# Substitutions in a nanobody against the bacterial ATP synthase epsilon chain

Target, bacterial ATP synthase epsilon chain: MAQSQQLTLSVVTPESSIVTDVAVESIILPGEEGQLTILPGHINFITPLRPGTFAYKVGGEFQIAFLSGGFAQVFNGNVSVLAETLDMAQDLDLAATELSVAEYKRELEALKVGTAEYSALVEKRDFALAKIRTAQKKIH

Starting nanobody (VHH), numbered sequentially along the chain: EVQLVESGGGQVETGGSLRLSCQASGSTSKIVAMAWFRQRPGKEREFVATIFIRYNFITYGSSVKGRFTISRDNAKSTVYLQMNSLKPEDTAVYYCYAYQRRGDSWGQGTQVTVSS

Here is the predicted structure of the unmutated complex.
Amino acid sequence: MAQSQQLTLSVVTPESSIVTDVAVESIILPGEEGQLTILPGHINFITPLRPGTFAYKVGGEFQIAFLSGGFAQVFNGNVSVLAETLDMAQDLDLAATELSVAEYKRELEALKVGTAEYSALVEKRDFALAKIRTAQKKIH
Amino acid sequence: EVQLVESGGGQVETGGSLRLSCQASGSTSKIVAMAWFRQRPGKEREFVATIFIRYNFITYGSSVKGRFTISRDNAKSTVYLQMNSLKPEDTAVYYCYAYQRRGDSWGQGTQVTVSS
């Protein structure tokens, strides 16, 4: 009986290559509609990614990172993640990010809904919340 | 939106070379990636090569790696596929593909026939 296809992962930014052709068991991506899990045999596609948790499993353990956005492609078990920026979960400053969220929440109380200022601050808050989830190594 | 026109297909002997071109027109500034796919007789459409424009990142299908080269000319919004060491199993209709965030576009295809 044929074995399942092996996944390979490459991760790049516009400036550098971070990971190249690494064999992985699974990949978790922050898709626009929510968490997307890539397993061997996954269909081919290209998708944009929103800010959020990116993870891949090697040797039974997840490597977990925050990506600020980008794209992913899957072609014949070859997965390429094209991230705008990427930070490993252990390098994120959880306490500083939590303080930023608290400040953003206070500032939002003083702003009028529907203004450009309000929308920009909501984006900053939501970005920081995604970093918190990644730093806590929550995958969902 | 984006329109894609392929050229360069034709008939060639085993071991020969062909260069395919795909010119994109329309709203080309929003193209994220361009790619080549092919459909061999009796088979599903399969991936050949892709290039992500902003990342200048290129990937190839395993059956063509080392023999085919994708490249681009940003000034002309044109992507090329240089096909070397052609084999009969490379006989297919080759399709140009452009990916944008809000959709994708396909060309009409160009026939490549590799004779024994």
């Amino acid at each position: 009986m044929a074995q399942s296809q092996q996944l390979t992962l490459s991760v790049v930014t516009p400036e550098s290559s971070i990971v190249t052709d690494v064999a992985v068991e699974s990949i978790i991506l922050p898709g626009e509609e929510g968490q997307l899990t890539i397993l061997p045999g996954h269909i081919n596609f290209i998708t944009p990614l929103r800010p959020g948790t990116f993870a891949y499993k090697v040797g039974g353990e997840f490597q977990i990172a925050f990506l600020s956005g980008g794209f992913a492609q899957v072609f014949n078990g070859n997965v390429s993640v094209l991230a705008e920026t990427l930070d490993m979960a252990q390098d994120l400053d959880l306490a500083a990010t939590e303080l930023s969220v608290a400040e953003y929440k206070r500032e939002l109380e003083a702003l009028k809904v529907g203004t450009a200022e309000y929308s920009a601050l909501v984006e900053k808050r939501d970005f920081a919340l995604a970093k918190i989830r990644t730093a806590q190594k929550k995958i969902h | 939106e984006v329109q894609l026109v392929e050229s360069g297909g034709g008939q060639v002997e085993t071991g020969g070379s062909l260069r395919l071109s795909c010119q994109a027109s329309g709203s080309t500034s929003k193209i994220v990636a361009m790619a080549w796919f092919r459909q061999r007789p009796g088979k599903e459409r399969e991936f050949v090569a892709t290039i992500f424009i902003r990342y200048n990142f290129i990937t190839y299908g395993s059956s063509v790696k080392g023999r085919f080269t994708i490249s681009r000319d940003n000034a002309k919004s044109t992507v090329y596929l240089q096909m070397n060491s052609l084999k009969p199993e490379d006989t297919a209709v080759y399709y140009c593909y452009a990916y944008q965030r809000r959709g994708d576009s396909w060309g009409q295809g160009t026939q490549v026939t590799v004779s024994s």

Nothing here comes from an assay: all structures and effects on binding are computed predictions.

## Design 1: Y55R/Y99F

Y55R/Y99F scores far below the starting nanobody, which remains the running best. In CDR2, the original Y55 rests against target T13, P14, L82 and A83 and hydrogen-bonds to E84 and the L82 backbone. In CDR3, Y99 covers target I46 and F71. The variant cannot be placed reliably. Since phenylalanine keeps the ring at 99, the flexible, charged arginine on a largely nonpolar patch is the likelier cause.

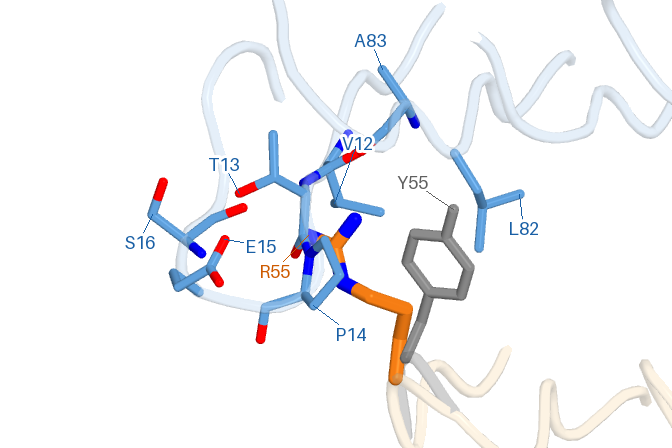
Y55R laid onto the earlier pose, with the old side chain gray, the new one orange and target residues, including P14 and L82, blue. The close-ups each come from a single predicted structure, whose polar contacts are dashed; some don't hold up in repeat predictions, and the text doesn't count them.

## Design 2: F57Y/Y99M

With F57Y/Y99M the modelled interface improves, and both substitutions are carried forward. In CDR2, Y57 keeps the phenylalanine's packing against target V12, S80 and L82 and adds a hydrogen bond to S80. M99 covers target I46 and F71 as the tyrosine did, while binder F52 gains contact with F71. The added bond plausibly helps, although neither substitution is tested alone.

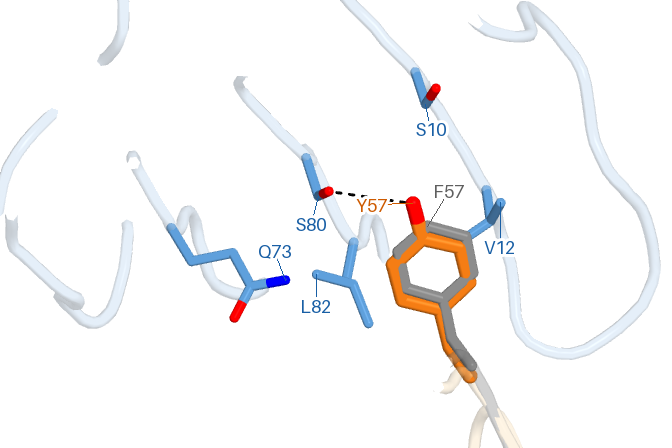
F57Y beside target V12, S80 and L82.

## Design 3: Y55L/M99Y

Y55L/M99Y scores far below the running best and yields no dependable binding geometry. Binder position 99 merely regains its starting residue, so suspicion falls on L55. Leucine is hydrophobic but offers neither a broad ring for target P14 and L82 nor a hydroxyl for hydrogen bonding.

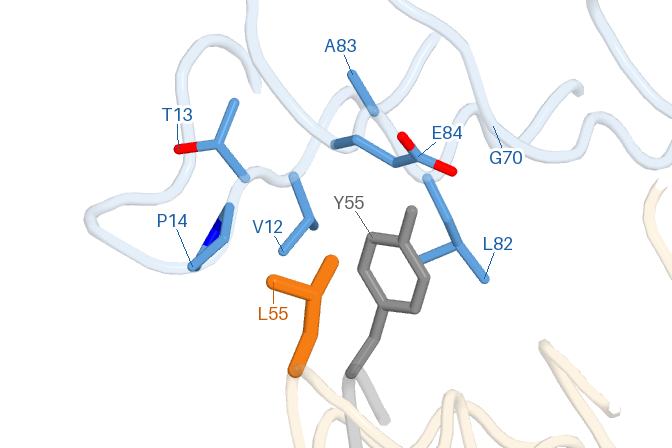
Y55L among target T13, P14, L82, A83 and E84.

## Design 4: Y57W/R101V

The modelled interface deteriorates sharply with Y57W/R101V. In the running best, Y57 hydrogen-bonds to target S80, and R101 in CDR3 forms a salt bridge with target E32 while lying against P48. Valine cannot pair with a carboxylate, and tryptophan may fit the tyrosine's site poorly. The variant's placement is too uncertain to distinguish these explanations.

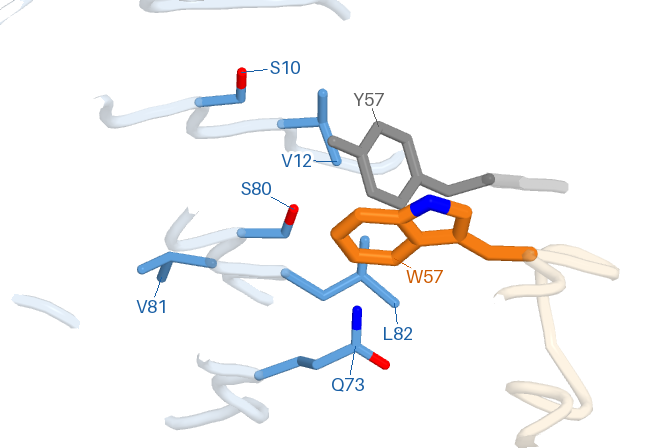
Y57W near target V12, Q73, S80 and L82.

## Design 5: R54N/Y55D

R54N/Y55D scores far below the running best, with no trustworthy model of the complex. The pair removes both the R54 salt bridge to target E84 and the binder's ring at 55. It would also put a negative charge near E84, so repulsion may compound the lost packing.

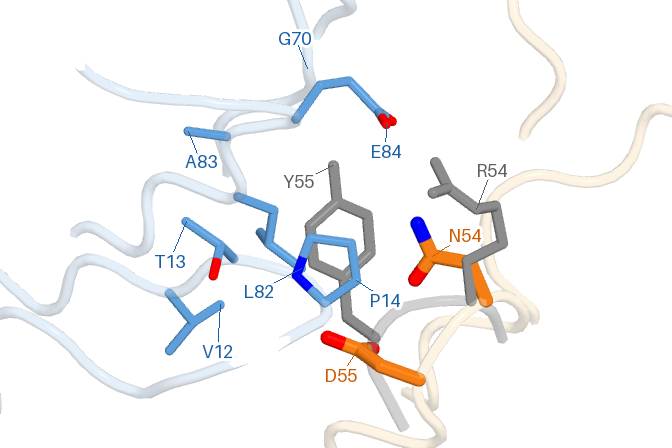
R54N/Y55D laid onto the earlier pose, with target P14, L82 and E84.

## Design 6: T50K/R54Y

Under T50K/R54Y, the modelled interface deteriorates greatly and the nanobody's position becomes uncertain. T50 in CDR2 only grazes target Q73 and F75, but a long, charged lysine may be hard to accommodate there. Tyrosine at binder position 54 also gives up the salt bridge to target E84.

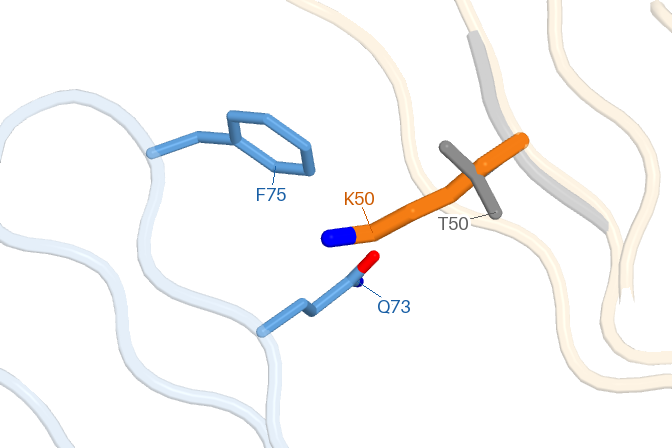
T50K overlaid on the earlier pose, beside target Q73 and F75.

## Design 7: T50V/Y55L

T50V/Y55L scores far below the running best and cannot be positioned with confidence. Valine is close in shape to the threonine it replaces, making it the milder change. Leucine at 55 has now fared badly with two different partners, suggesting that the patch around target P14 and L82 needs more than hydrophobicity.

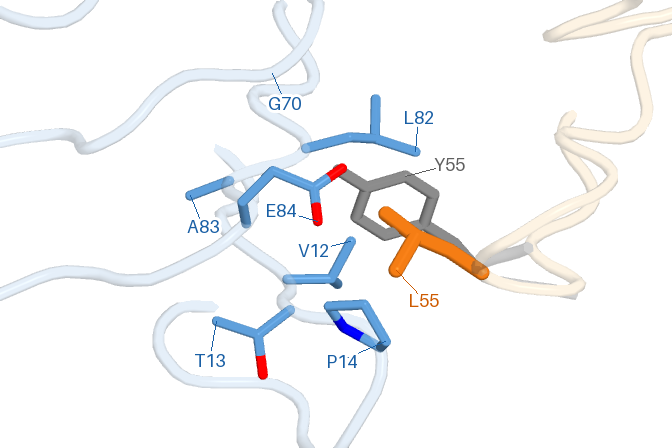
Y55L on the earlier pose, with target P14, L82, A83 and E84.

## Design 8: Y55W/R102Y

Y55W/R102Y scores far above the running best and replaces it. W55 retains the contacts with target T13, P14, L82 and A83 and extends to V12 and F71. It trades the tyrosine's hydrogen bonds for one to the backbone of target A83. In CDR3, Y102 lies against target E32, whereas R102 had no lasting partner. The indole's larger face and NH donor appear well suited to this patch, though either substitution may contribute.

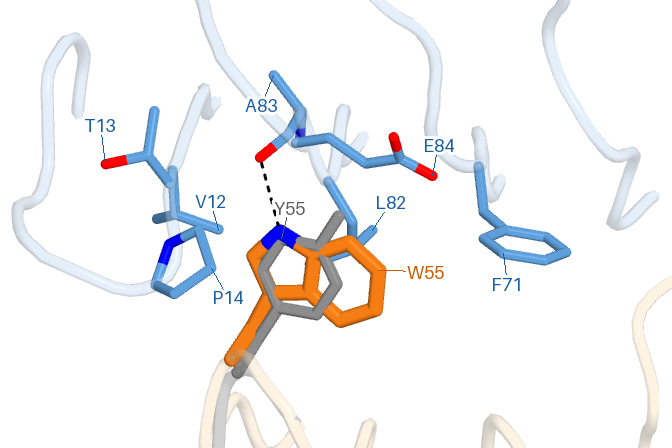
Y55W among target V12, P14, F71, L82 and A83.

## Design 9: F52I/Y102N

The modelled interface deteriorates markedly with F52I/Y102N. In CDR2, I52 still touches target F71 and L82 but no longer reaches Q73, and N102 loses the contact with target E32. Elsewhere, binder W55 loses target V12 and its bond to A83, and binder R101 loses a hydrogen bond to the target L49 backbone. New contacts, including binder M99 with target T47, do not compensate. A ring at 52 may help seat the neighbouring residues.

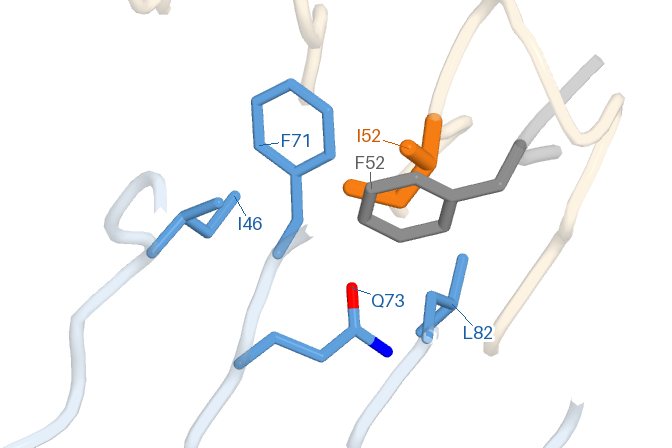
F52I facing target I46, F71, Q73 and L82.

## Design 10: W55I/T59A

W55I/T59A scores far below the running best, leaving the complex poorly defined. Isoleucine cannot reproduce the indole's broad packing or its bond to target A83, and alanine removes the hydrogen bond from CDR2 residue T59 to target Q73. Both losses could matter.

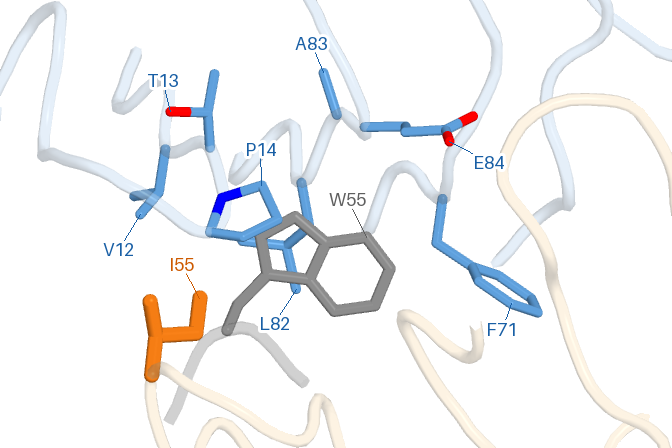
W55I with target V12, P14, F71 and A83.

## Design 11: T50I/R54T

With T50I/R54T, the modelled interface deteriorates severely and no reliable arrangement emerges. In the running best, T50 only brushes target Q73, and R54 now makes only glancing contact with target P14 and E84. These light contacts do not explain so large a drop.

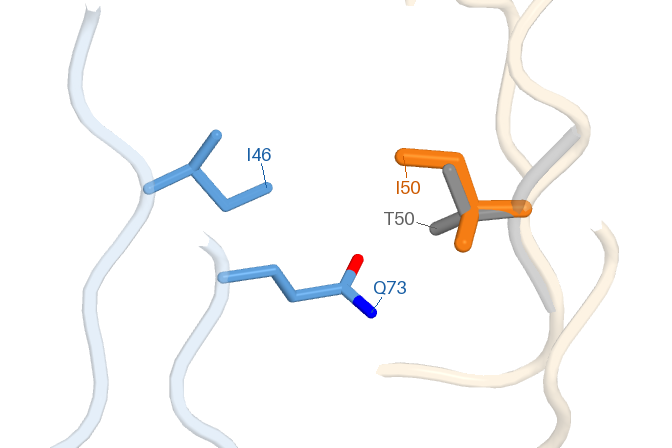
T50I laid onto the earlier pose, near target I46 and Q73.

## Design 12: R54K/W55F

R54K/W55F scores far below the running best. K54 packs against target E84 and forms a salt bridge with it. F55 keeps target T13, P14, L82 and A83 but loses V12, F71 and the backbone hydrogen bond, while binder F52 exchanges target F71 for I46. The salt bridge apparently cannot make up for the indole's reach and donor group.

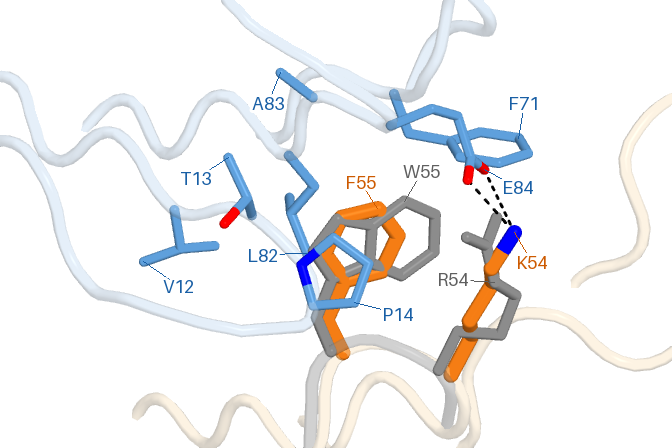
R54K/W55F beside target P14, F71, A83 and E84.

## Design 13: Y57V/R101I

Y57V/R101I causes the modelled interface to deteriorate steeply. V57 retains only target L82, giving up V12 and S80. I101 has no stable partner, whereas arginine paired with target E32, lay against P48 and F71, and hydrogen-bonded to the L49 backbone. Short, branched side chains seem to lack the reach and polar groups used at these sites.

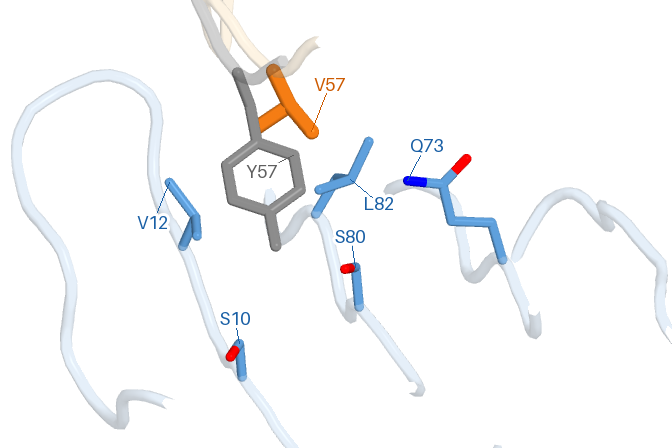
Y57V near target V12, S80 and L82.

## Design 14: W55N/T59L

W55N/T59L scores far below the running best, and its contacts cannot be assigned reliably. Asparagine can donate a hydrogen bond but offers little surface to target V12, P14 and F71. Leucine cannot replace the threonine's bond to target Q73. As in design 10, the two effects are inseparable.

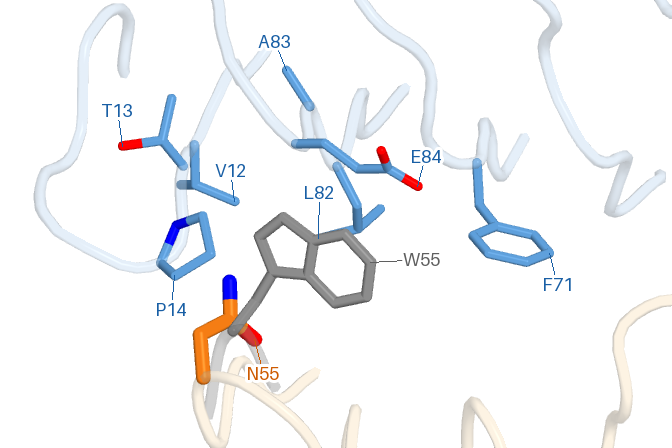
W55N overlaid on the earlier pose, with target V12, P14, F71 and A83.

## Design 15: V32Y/Y57D

The modelled interface deteriorates greatly with V32Y/Y57D. In CDR1, Y32 touches target F71 as valine did, but binder R101 loses its contact with F71. D57 keeps target L82 and hydrogen-bonds to Q73 while abandoning V12 and S80. A small carboxylate is probably a poor cover for this partly hydrophobic strand surface.

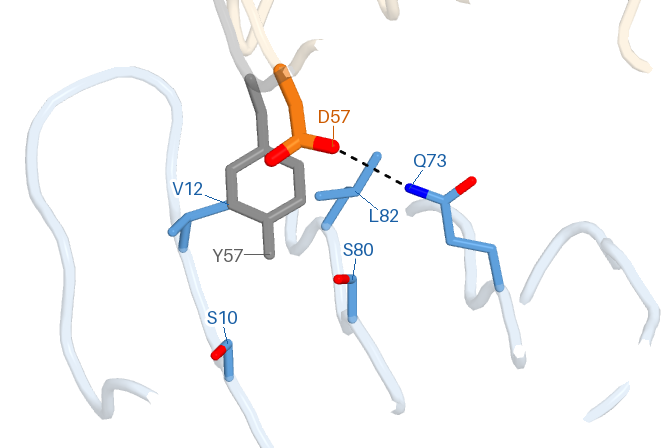
Y57D with target V12, Q73, S80 and L82.

## Design 16: F52L/Y57K

F52L/Y57K scores far below the running best, without a credible bound orientation. Two binder rings that meet target L82 are removed together: F52, which also contacts target F71 and Q73, and Y57, which also contacts target V12 and S80. The result is consistent with a preference for aromatic side chains over these strands.

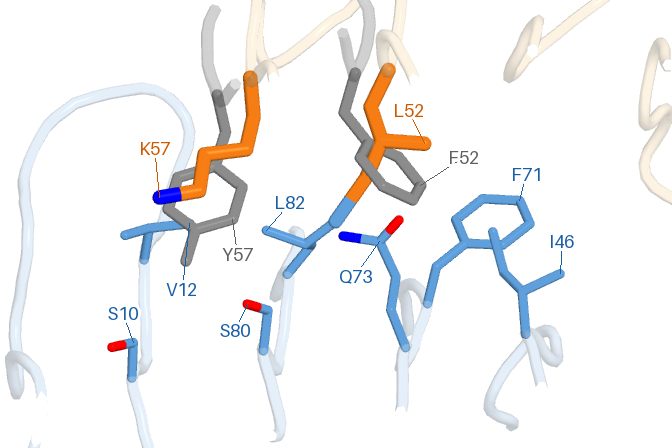
F52L/Y57K facing target V12, F71, Q73, S80 and L82.

## Design 17: F52W/G103S

With F52W/G103S the modelled interface improves, giving a new running best. W52 keeps target F71, Q73 and L82, reaches I46 and adds a hydrogen bond to Q73. Binder M99 also gains target T47. Neither glycine nor serine at CDR3 position 103 holds a target contact, so tryptophan is the likelier contributor, though serine could affect the loop's shape.

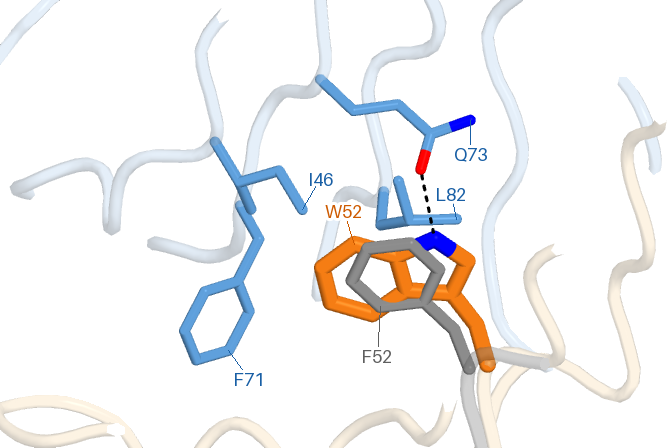
F52W among target I46, F71, Q73 and L82.

## Design 18: Y97F/Y102L

Y97F/Y102L scores about level with the running best and is not carried forward. Either ring at CDR3 position 97 only skims target I46, and L102 loses the tyrosine's contact with target E32. That contact therefore seems dispensable, which points toward position 55 for the gain in design 8 and position 52 for the loss in design 9.

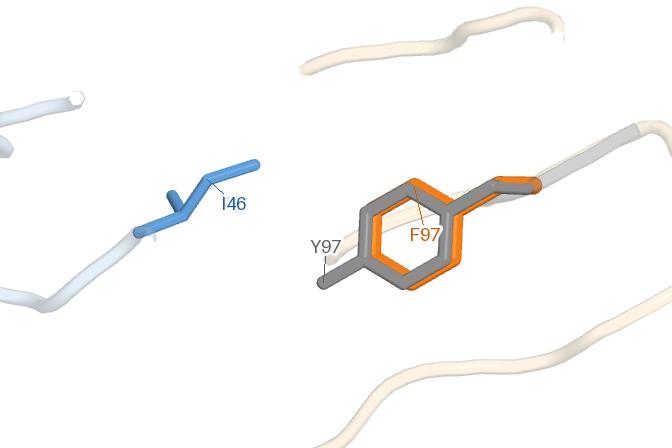
Y97F beside target I46.

## F52W/Y55W/F57Y/Y99M/R102Y/G103S

Design 17 is the best overall. It carries these six substitutions, scores far above the starting nanobody and has a confidently predicted interface.

Final sequence: EVQLVESGGGQVETGGSLRLSCQASGSTSKIVAMAWFRQRPGKEREFVATIWIRWNYITYGSSVKGRFTISRDNAKSTVYLQMNSLKPEDTAVYYCYAMQRYSDSWGQGTQVTVSS

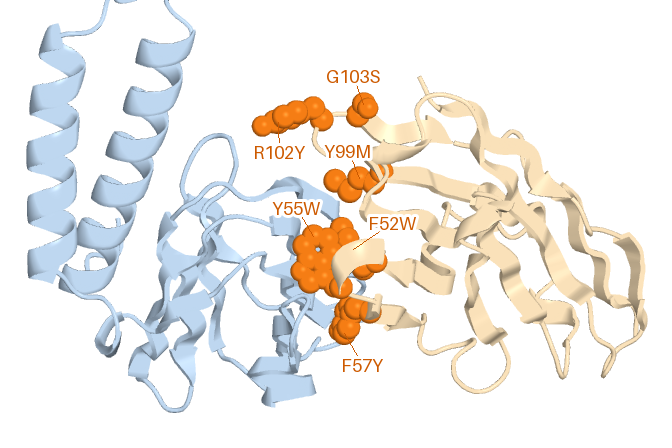
The final complex, with the target pale blue, the binder pale orange and side chains that differ from the start as orange spheres.

The predictions favor large CDR2 aromatics that both cover the target's strands and supply a hydrogen bond. Binder W55 spans target V12, T13, P14, F71, L82 and A83 and bonds to the A83 backbone. Binder W52 covers target I46, F71 and L82 and bonds to Q73, while binder Y57 covers target V12 and L82 and bonds to S80.

Around this core, the favored design keeps a long, positive R101 for target E32 and the L49 backbone, a small, polar T59 for target Q73, and a hydrophobic M99 for target I46, T47 and F71. Binder V32 also meets target F71, and framework residues F37 and F47, never varied, rest on target F75. Binder position 102 appears more tolerant.

The predictions disfavor smaller or charged replacements at binder positions 52, 55 and 57, including even phenylalanine for W55. Bulk alone is no guarantee, since the design containing Y57W scores poorly, as does every design that alters T50 or R54. Because all substitutions come in pairs, these preferences for individual positions remain inferences.